# Nanobody replacements against a DUF6314 protein

The target is a DUF6314 domain-containing protein from Rhodobacterales.

Target sequence: MLTLADFAGTWRLHRTIEDHLGPPGRFEGVASLRPEGDGLRYREDGVLRLGDGPAMAAHRDYLWHHAGDLIEVRFPDGRPFHAFRPEGCAPGTDHPCGLDLYRVTYDVTAWPAWGTEWVVTGPAKDYRMRSAYRRA

Starting nanobody, numbered sequentially like the target: EVQLVESGGGLVQPGGSLRLSCAASDYDVSDNHTGWYRQAPGKGREFVAAITDVDLTIYADSVKGRFTISRDNSKNTVYLQMNSLRAEDTAVYYCAALRGIFLEPDYWGQGTQVTVSS

Modelled complex:
Amino acid sequence: MLTLADFAGTWRLHRTIEDHLGPPGRFEGVASLRPEGDGLRYREDGVLRLGDGPAMAAHRDYLWHHAGDLIEVRFPDGRPFHAFRPEGCAPGTDHPCGLDLYRVTYDVTAWPAWGTEWVVTGPAKDYRMRSAYRRA
Amino acid sequence: EVQLVESGGGLVQPGGSLRLSCAASDYDVSDNHTGWYRQAPGKGREFVAAITDVDLTIYADSVKGRFTISRDNSKNTVYLQMNSLRAEDTAVYYCAALRGIFLEPDYWGQGTQVTVSS
């Protein structure tokens, strides 16, 4: 079973987006997990493209902490997002958001390569994001 | 009914800064994707920036590094901080509620004028 420290460092990030309500998307960038307090600060930066549209710069930040055997992921303001077991290929905890549902799977079976899949459903949302991470 | 009210526009010299606000009602900015578009005279509306309900922020290449989108959930408000303004940033700026992965505006505000002129 991996620990929080195993994720520290810099990762090349490739993401595909399958949107049932619009064009497909791709994201290419870099994710870093750097010590902050008693956890890690997750930051990703890159370029998003939807369909044949223009390149768009995109970034986000999260906070990662141990919660027992789980890793808890929070938004930068401390609000909970989800948690996952860093072992095998398993679902994390769901993230309900108004009438929408965000579901995640983490796959660490090919470590140090790892990935996520988010499935997002709701009245105005119907898409899937797959992210692949490799050491930079 | 969703309402989005922009404010903070005005006249500014090149190199200056403005902060736009989009106050939302009947629409929770923390649960939705919200964006800014702009329209210069005689042109179509173009994407400027968006923030998603999972805090992904997205920028058009023309504003990257100069504009920052943010959200205050306690005030149900989305902001656009515009720095290093240029004449080509002159436009009416619109807040928009977005569908899907931020592709289609569902609702628009009335807009706020930004004029960058020496």

Nothing here is measured in a lab: both structures and outcomes are a model's predictions.

## Trial 1: D31→E + D55→L

Q: Binder D31 in CDR1 rests on target C97 and G98, while D55 in CDR2 touches target F75 and pairs with R79. What do glutamate and leucine do?

A: They are predicted to be neutral, so the starting design stays. E31 adds a hydrogen bond to G98's backbone. L55 keeps F75 but loses the salt bridge, which may be dispensable.

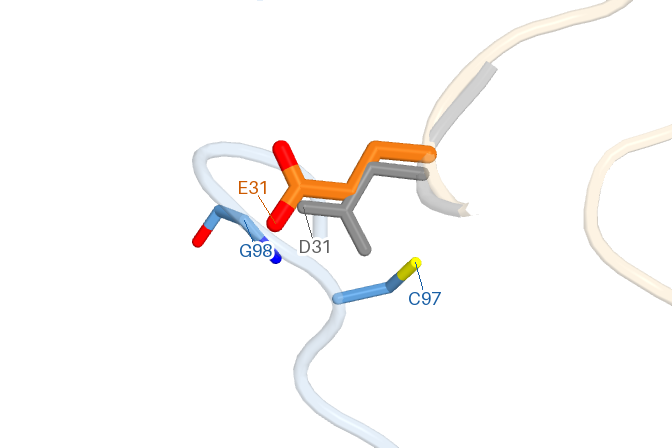
D31→E beside target C97 and G98, with the old side chain gray, the new one orange and target residues blue. Each close-up shows one of several predicted models, with close polar atoms joined by dashes; a bond that most other predictions lack is treated as absent in the text.

## Trial 2: D31→I + D53→N

Q: Binder D31 and D53 both touch target C97, and D53 also hydrogen-bonds to target Y102 and pairs with K125. What if both lose their charge?

A: The predicted loss is large. N53 keeps Y102 but lacks the salt bridge, and position 31 loses its backbone hydrogen bond to K125. A weaker hold on that lysine may contribute.

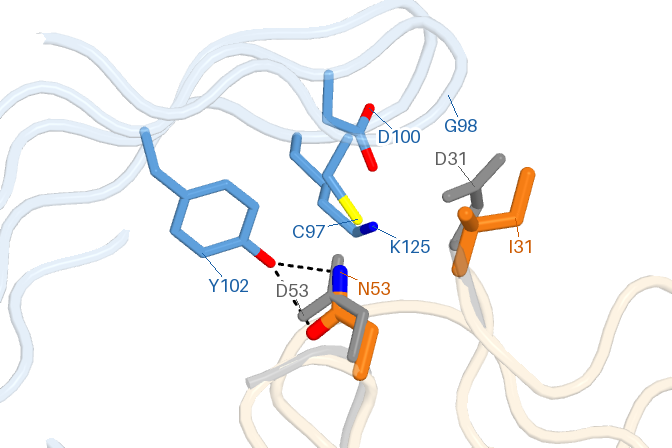
D31→I + D53→N among target C97, G98, Y102 and K125.

## Trial 3: D55→S + R99→N

Q: Binder D55 meets target F75 and R79, and R99 in CDR3 lies against target A124. How do smaller, uncharged residues fare?

A: The variant is predicted to bind far worse. It cannot be placed reliably, so contacts offer no explanation.

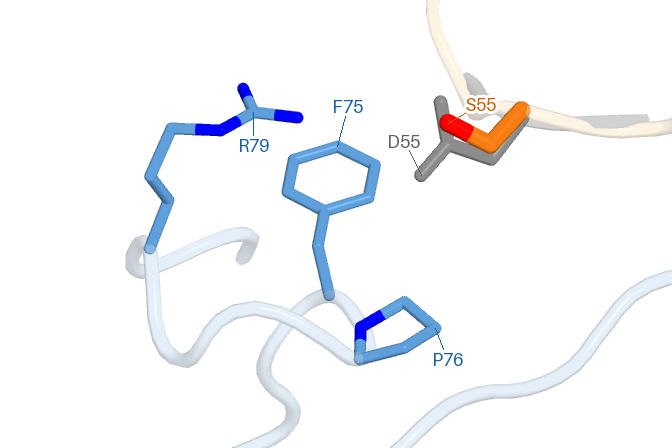
D55→S overlaid on the earlier pose, near target F75, P76 and R79.

## Trial 4: D53→Q + L103→Y

Q: Binder D53 pairs with target K125, while L103 touches target P23 and L50. What about glutamine and tyrosine?

A: They are predicted to be strongly deleterious, leaving no trustworthy pose. Losing the charge or crowding position 103 could each matter.

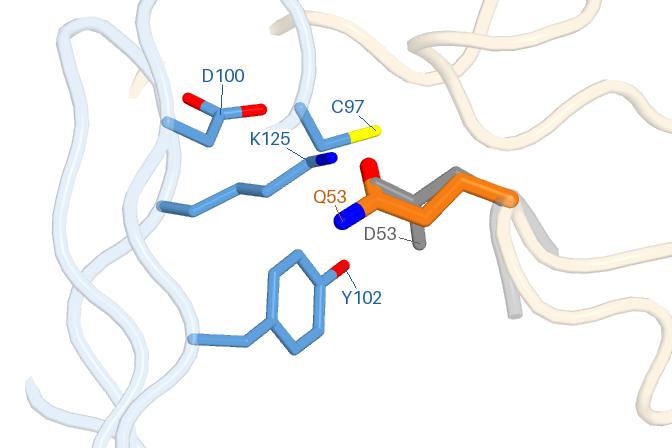
D53→Q overlaid on the earlier pose, near target C97, Y102 and K125.

## Trial 5: L56→E + R99→D

Q: Binder L56 lies along target A58, H59 and R60, and R99 touches target A124. What happens when both become acidic?

A: By the model, binding is far less likely, and the pose is uncertain. Both trials replacing R99 have fared badly, though neither isolates it.

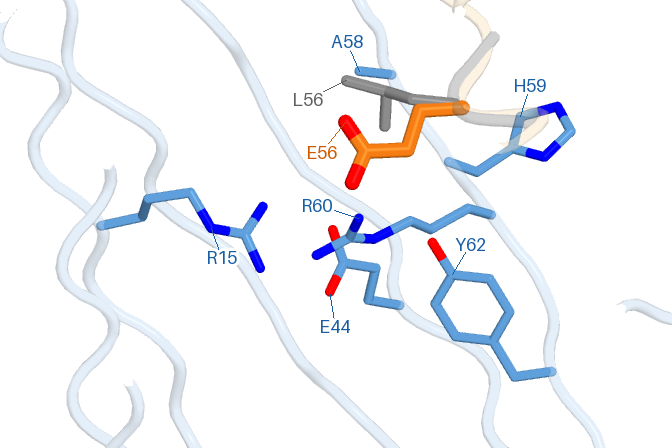
L56→E overlaid on the earlier pose, near target E44, A58, H59 and R60.

## Trial 6: I101→L + E104→R

Q: Binder I101 sits against target I17, Y127 and M129, while E104 has no steady partner. What follows from leucine and a charge reversal?

A: The result is a predicted gain, and both replacements carry forward. L101 keeps the same contacts, and R104 only grazes target L21. Leucine's shape or the changed charge may help, but the contacts do not explain the gain.

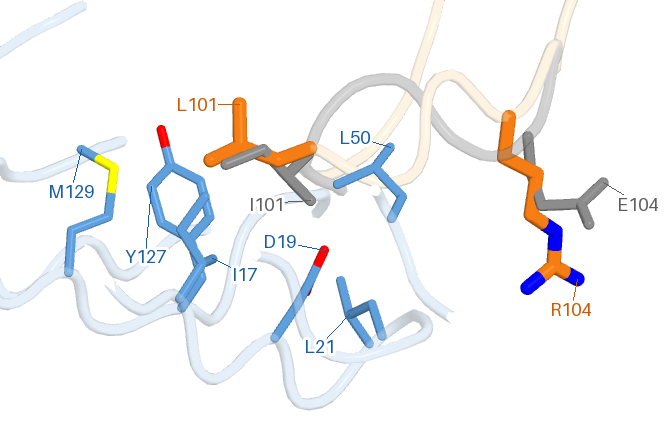
I101→L + E104→R with target I17, L21, Y127 and M129.

## Trial 7: D53→R + L56→E

Q: Binder D53 pairs with target K125, and L56 lines the target's A58–R60 stretch. How do arginine and glutamate compare?

A: They bring a large predicted loss against the best design so far, with no dependable pose. Arginine might repel K125, and glutamate might be costly to bury.

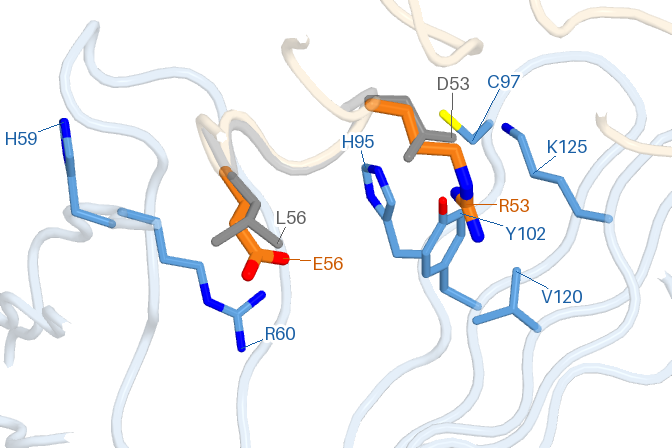
D53→R + L56→E overlaid on the earlier pose, near target H59, R60, Y102 and K125.

## Trial 8: I58→F + L101→M

Q: Binder I58 touches target L48 and M56, and L101 touches target I17, Y127 and M129. What if both take other hydrophobic shapes?

A: Predicted binding is much worse. F58 trades target M56 for A58, which binder L56 no longer touches, and M101 loses M129. Shape seems to matter at one or both sites.

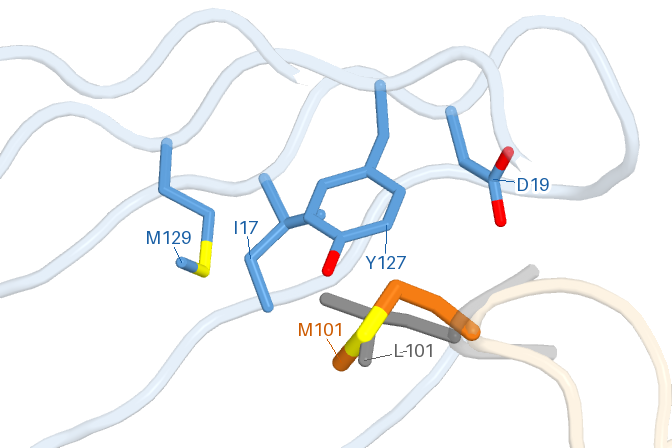
L101→M among target I17, D19, Y127 and M129.

## Trial 9: D31→L + L103→F

Q: Binder D31 hydrogen-bonds to target G98 and K125, and L103 now touches target L50 and M56. How do leucine and phenylalanine fare?

A: The pair is predicted to be deleterious. F103 keeps those neighbors, but L31 loses both bonds, and binder L101 loses its backbone bond to target D19. The missing polar contacts may be responsible.

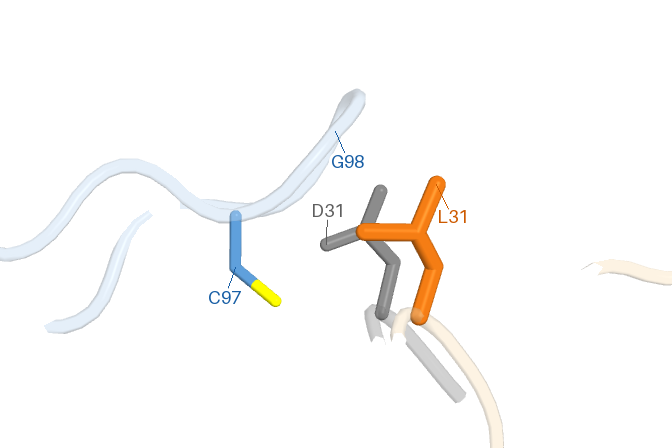
D31→L beside target C97 and G98.

## Trial 10: D55→F + I58→N

Q: Binder D55 meets target F75 and R79, while I58 covers target L48 and M56. What if the first turns aromatic and the second polar?

A: A large loss is predicted. F55 gives up the salt bridge and spreads over target F75, P76 and D77. N58 only brushes its neighbors, and binder L56 loses target A58 and H59. Asparagine probably suits that hydrophobic patch poorly.

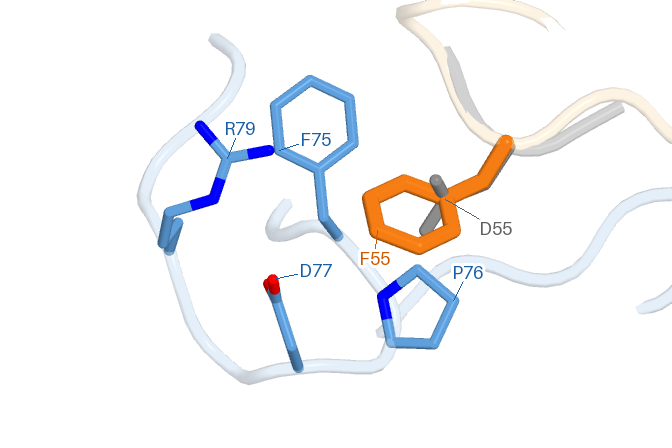
D55→F with target F75, P76, D77 and R79.

## Trial 11: S30→D + R104→N

Q: Binder S30 skims target C97, and R104 skims target L21. What do aspartate and asparagine do?

A: Predicted binding is about the same, and neither is kept. D30 still skims C97, while N104 has no steady contact. Both positions appear peripheral.

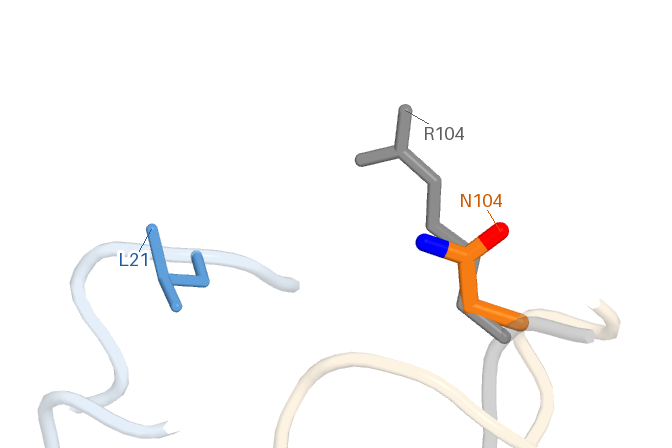
R104→N near target L21.

## Trial 12: S30→T + D55→W

Q: Binder S30 brushes target C97, and D55 meets target F75 and R79. What if both grow?

A: The effect is predicted to be neutral, so the best design so far stands. T30 makes only glancing contacts. W55 exchanges the salt bridge for target P76 and D77, as phenylalanine did, which points toward I58→N as the problem in trial 10.

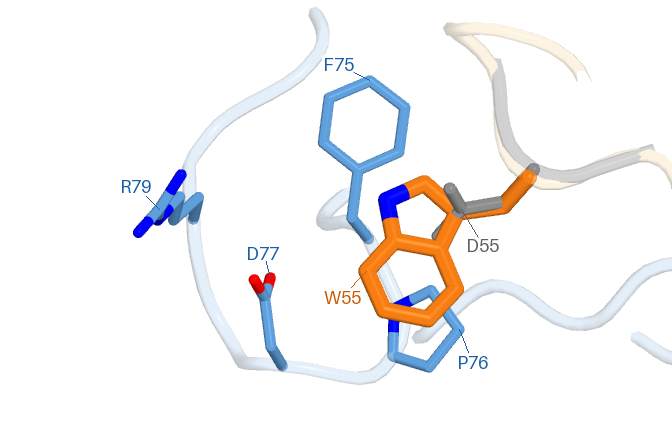
D55→W with target F75, P76, D77 and R79.

## Trial 13: D53→N + F102→Q

Q: Binder D53 pairs with target K125, and F102 now rests on target G22 and P23. How do amides fare at both?

A: No clear change is predicted, and the pair is not kept. N53 loses the salt bridge, and binder D31, G100 and L101 lose backbone hydrogen bonds. Q102 gains a hydrogen bond to target D19, possibly offsetting those losses.

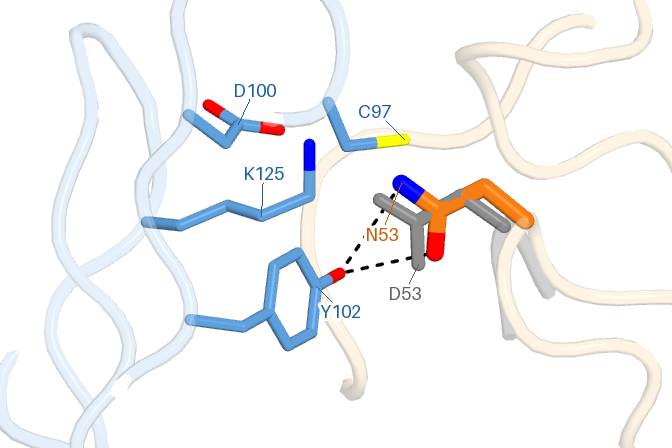
D53→N among target C97, D100, Y102 and K125.

## Trial 14: G100→P + F102→M

Q: Binder G100 bonds backbone to backbone with target A124, and F102 touches target G22 and P23. What about proline and methionine?

A: This variant is predicted to bind worse. M102 adds target L21, and P100 touches target K125 and Y127, but the A124 bond disappears and binder H33 leaves K125. Proline, rigid and lacking a backbone NH, plausibly disturbs the loop's fit.

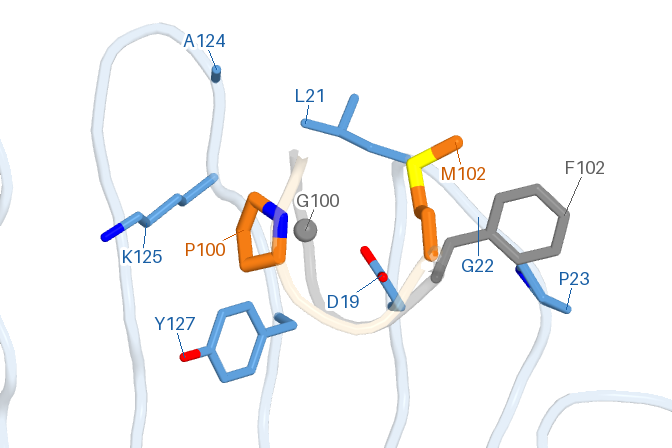
G100→P + F102→M with target G22, P23, A124, K125 and Y127.

## Trial 15: D53→E + T57→K

Q: Binder D53 engages target Y102 and K125, while T57 hydrogen-bonds to target H59. What do longer side chains do?

A: Together they are predicted to be beneficial, and both carry forward. E53 keeps aspartate's contacts. K57 retains the backbone pairing and lies against H59, giving up threonine's side-chain bonds. Extra reach may improve either fit, but the contacts do not settle which.

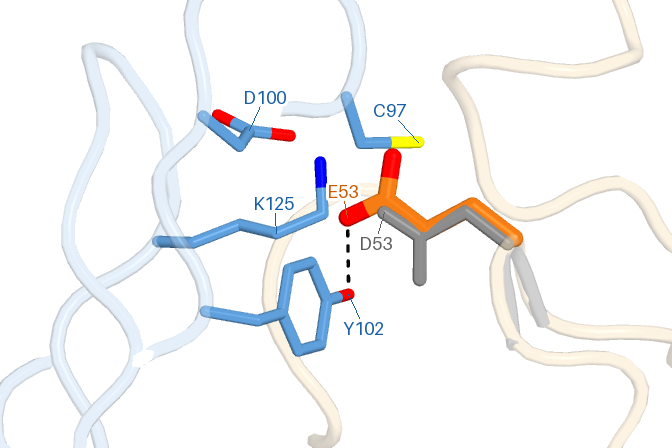
D53→E among target C97, D100, Y102 and K125.

## Trial 16: D31→T + F102→Q

Q: Binder D31 touches target C97 and bonds to G98, while F102 rests on target G22 and P23. How do threonine and glutamine compare?

A: The design is predicted to bind better, and both are kept. T31 stays against C97 and G98 without the bond. Q102 keeps its neighbors and adds hydrogen bonds to target D19 and P23's backbone. These may underlie the gain, although T31 could contribute.

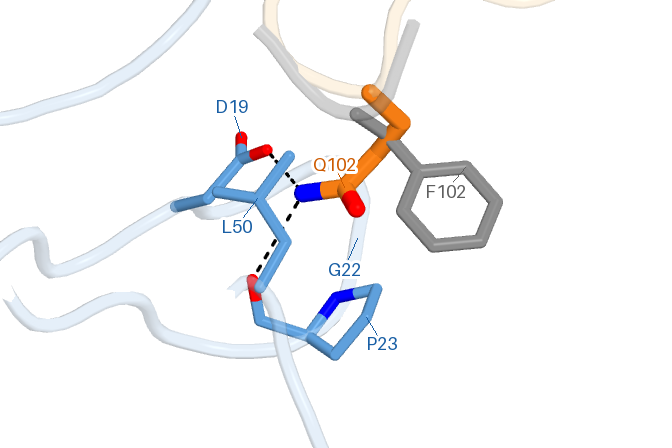
F102→Q with target D19, G22, P23 and L50.

## The final design

The overall best carries D31→T + D53→E + T57→K + I101→L + F102→Q + E104→R. It is predicted to bind far better than the start, with a confidently modelled interface.

Final sequence: EVQLVESGGGLVQPGGSLRLSCAASDYDVSTNHTGWYRQAPGKGREFVAAITEVDLKIYADSVKGRFTISRDNSKNTVYLQMNSLRAEDTAVYYCAALRGLQLRPDYWGQGTQVTVSS

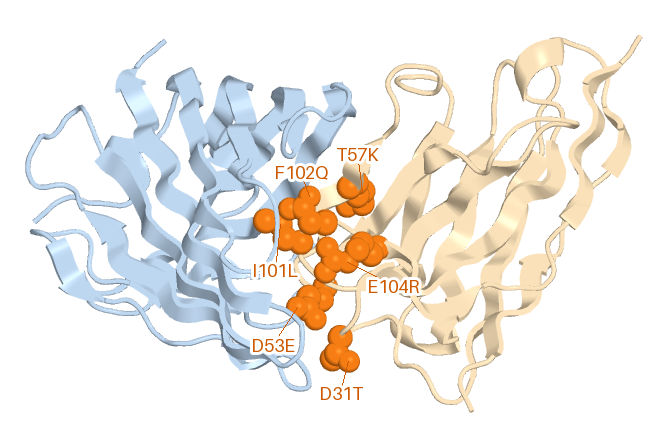
The final complex, with the target pale blue, the binder pale orange and the changed side chains as orange spheres.

## What this target wants

CDR2 carries much of the modelled interface. Binder K57 and Y59 pair backbone to backbone with the target strand at H59 and A57, while binder V54 sits against target F75, F81 and Y102. The predictions favor keeping aliphatic L56 and I58, with an acid at binder position 53, glutamate in the best design, facing target K125.

In CDR3, they favor keeping R99 and G100 beside target A124, leucine at 101 against target I17 and Y127, and glutamine at 102 to hydrogen-bond with target D19. Binder position 31 seems to prefer a polar residue, while 30, 55 and 104 accept some variety.

Predicted losses accompany large hydrophobic residues at binder position 31, glutamine or arginine at 53, glutamate at 56, phenylalanine or asparagine at 58, replacement of R99, proline at 100, methionine at 101 or 102, and aromatics at 103. Since every trial changes two residues, each is a suspect to avoid rather than an established cause.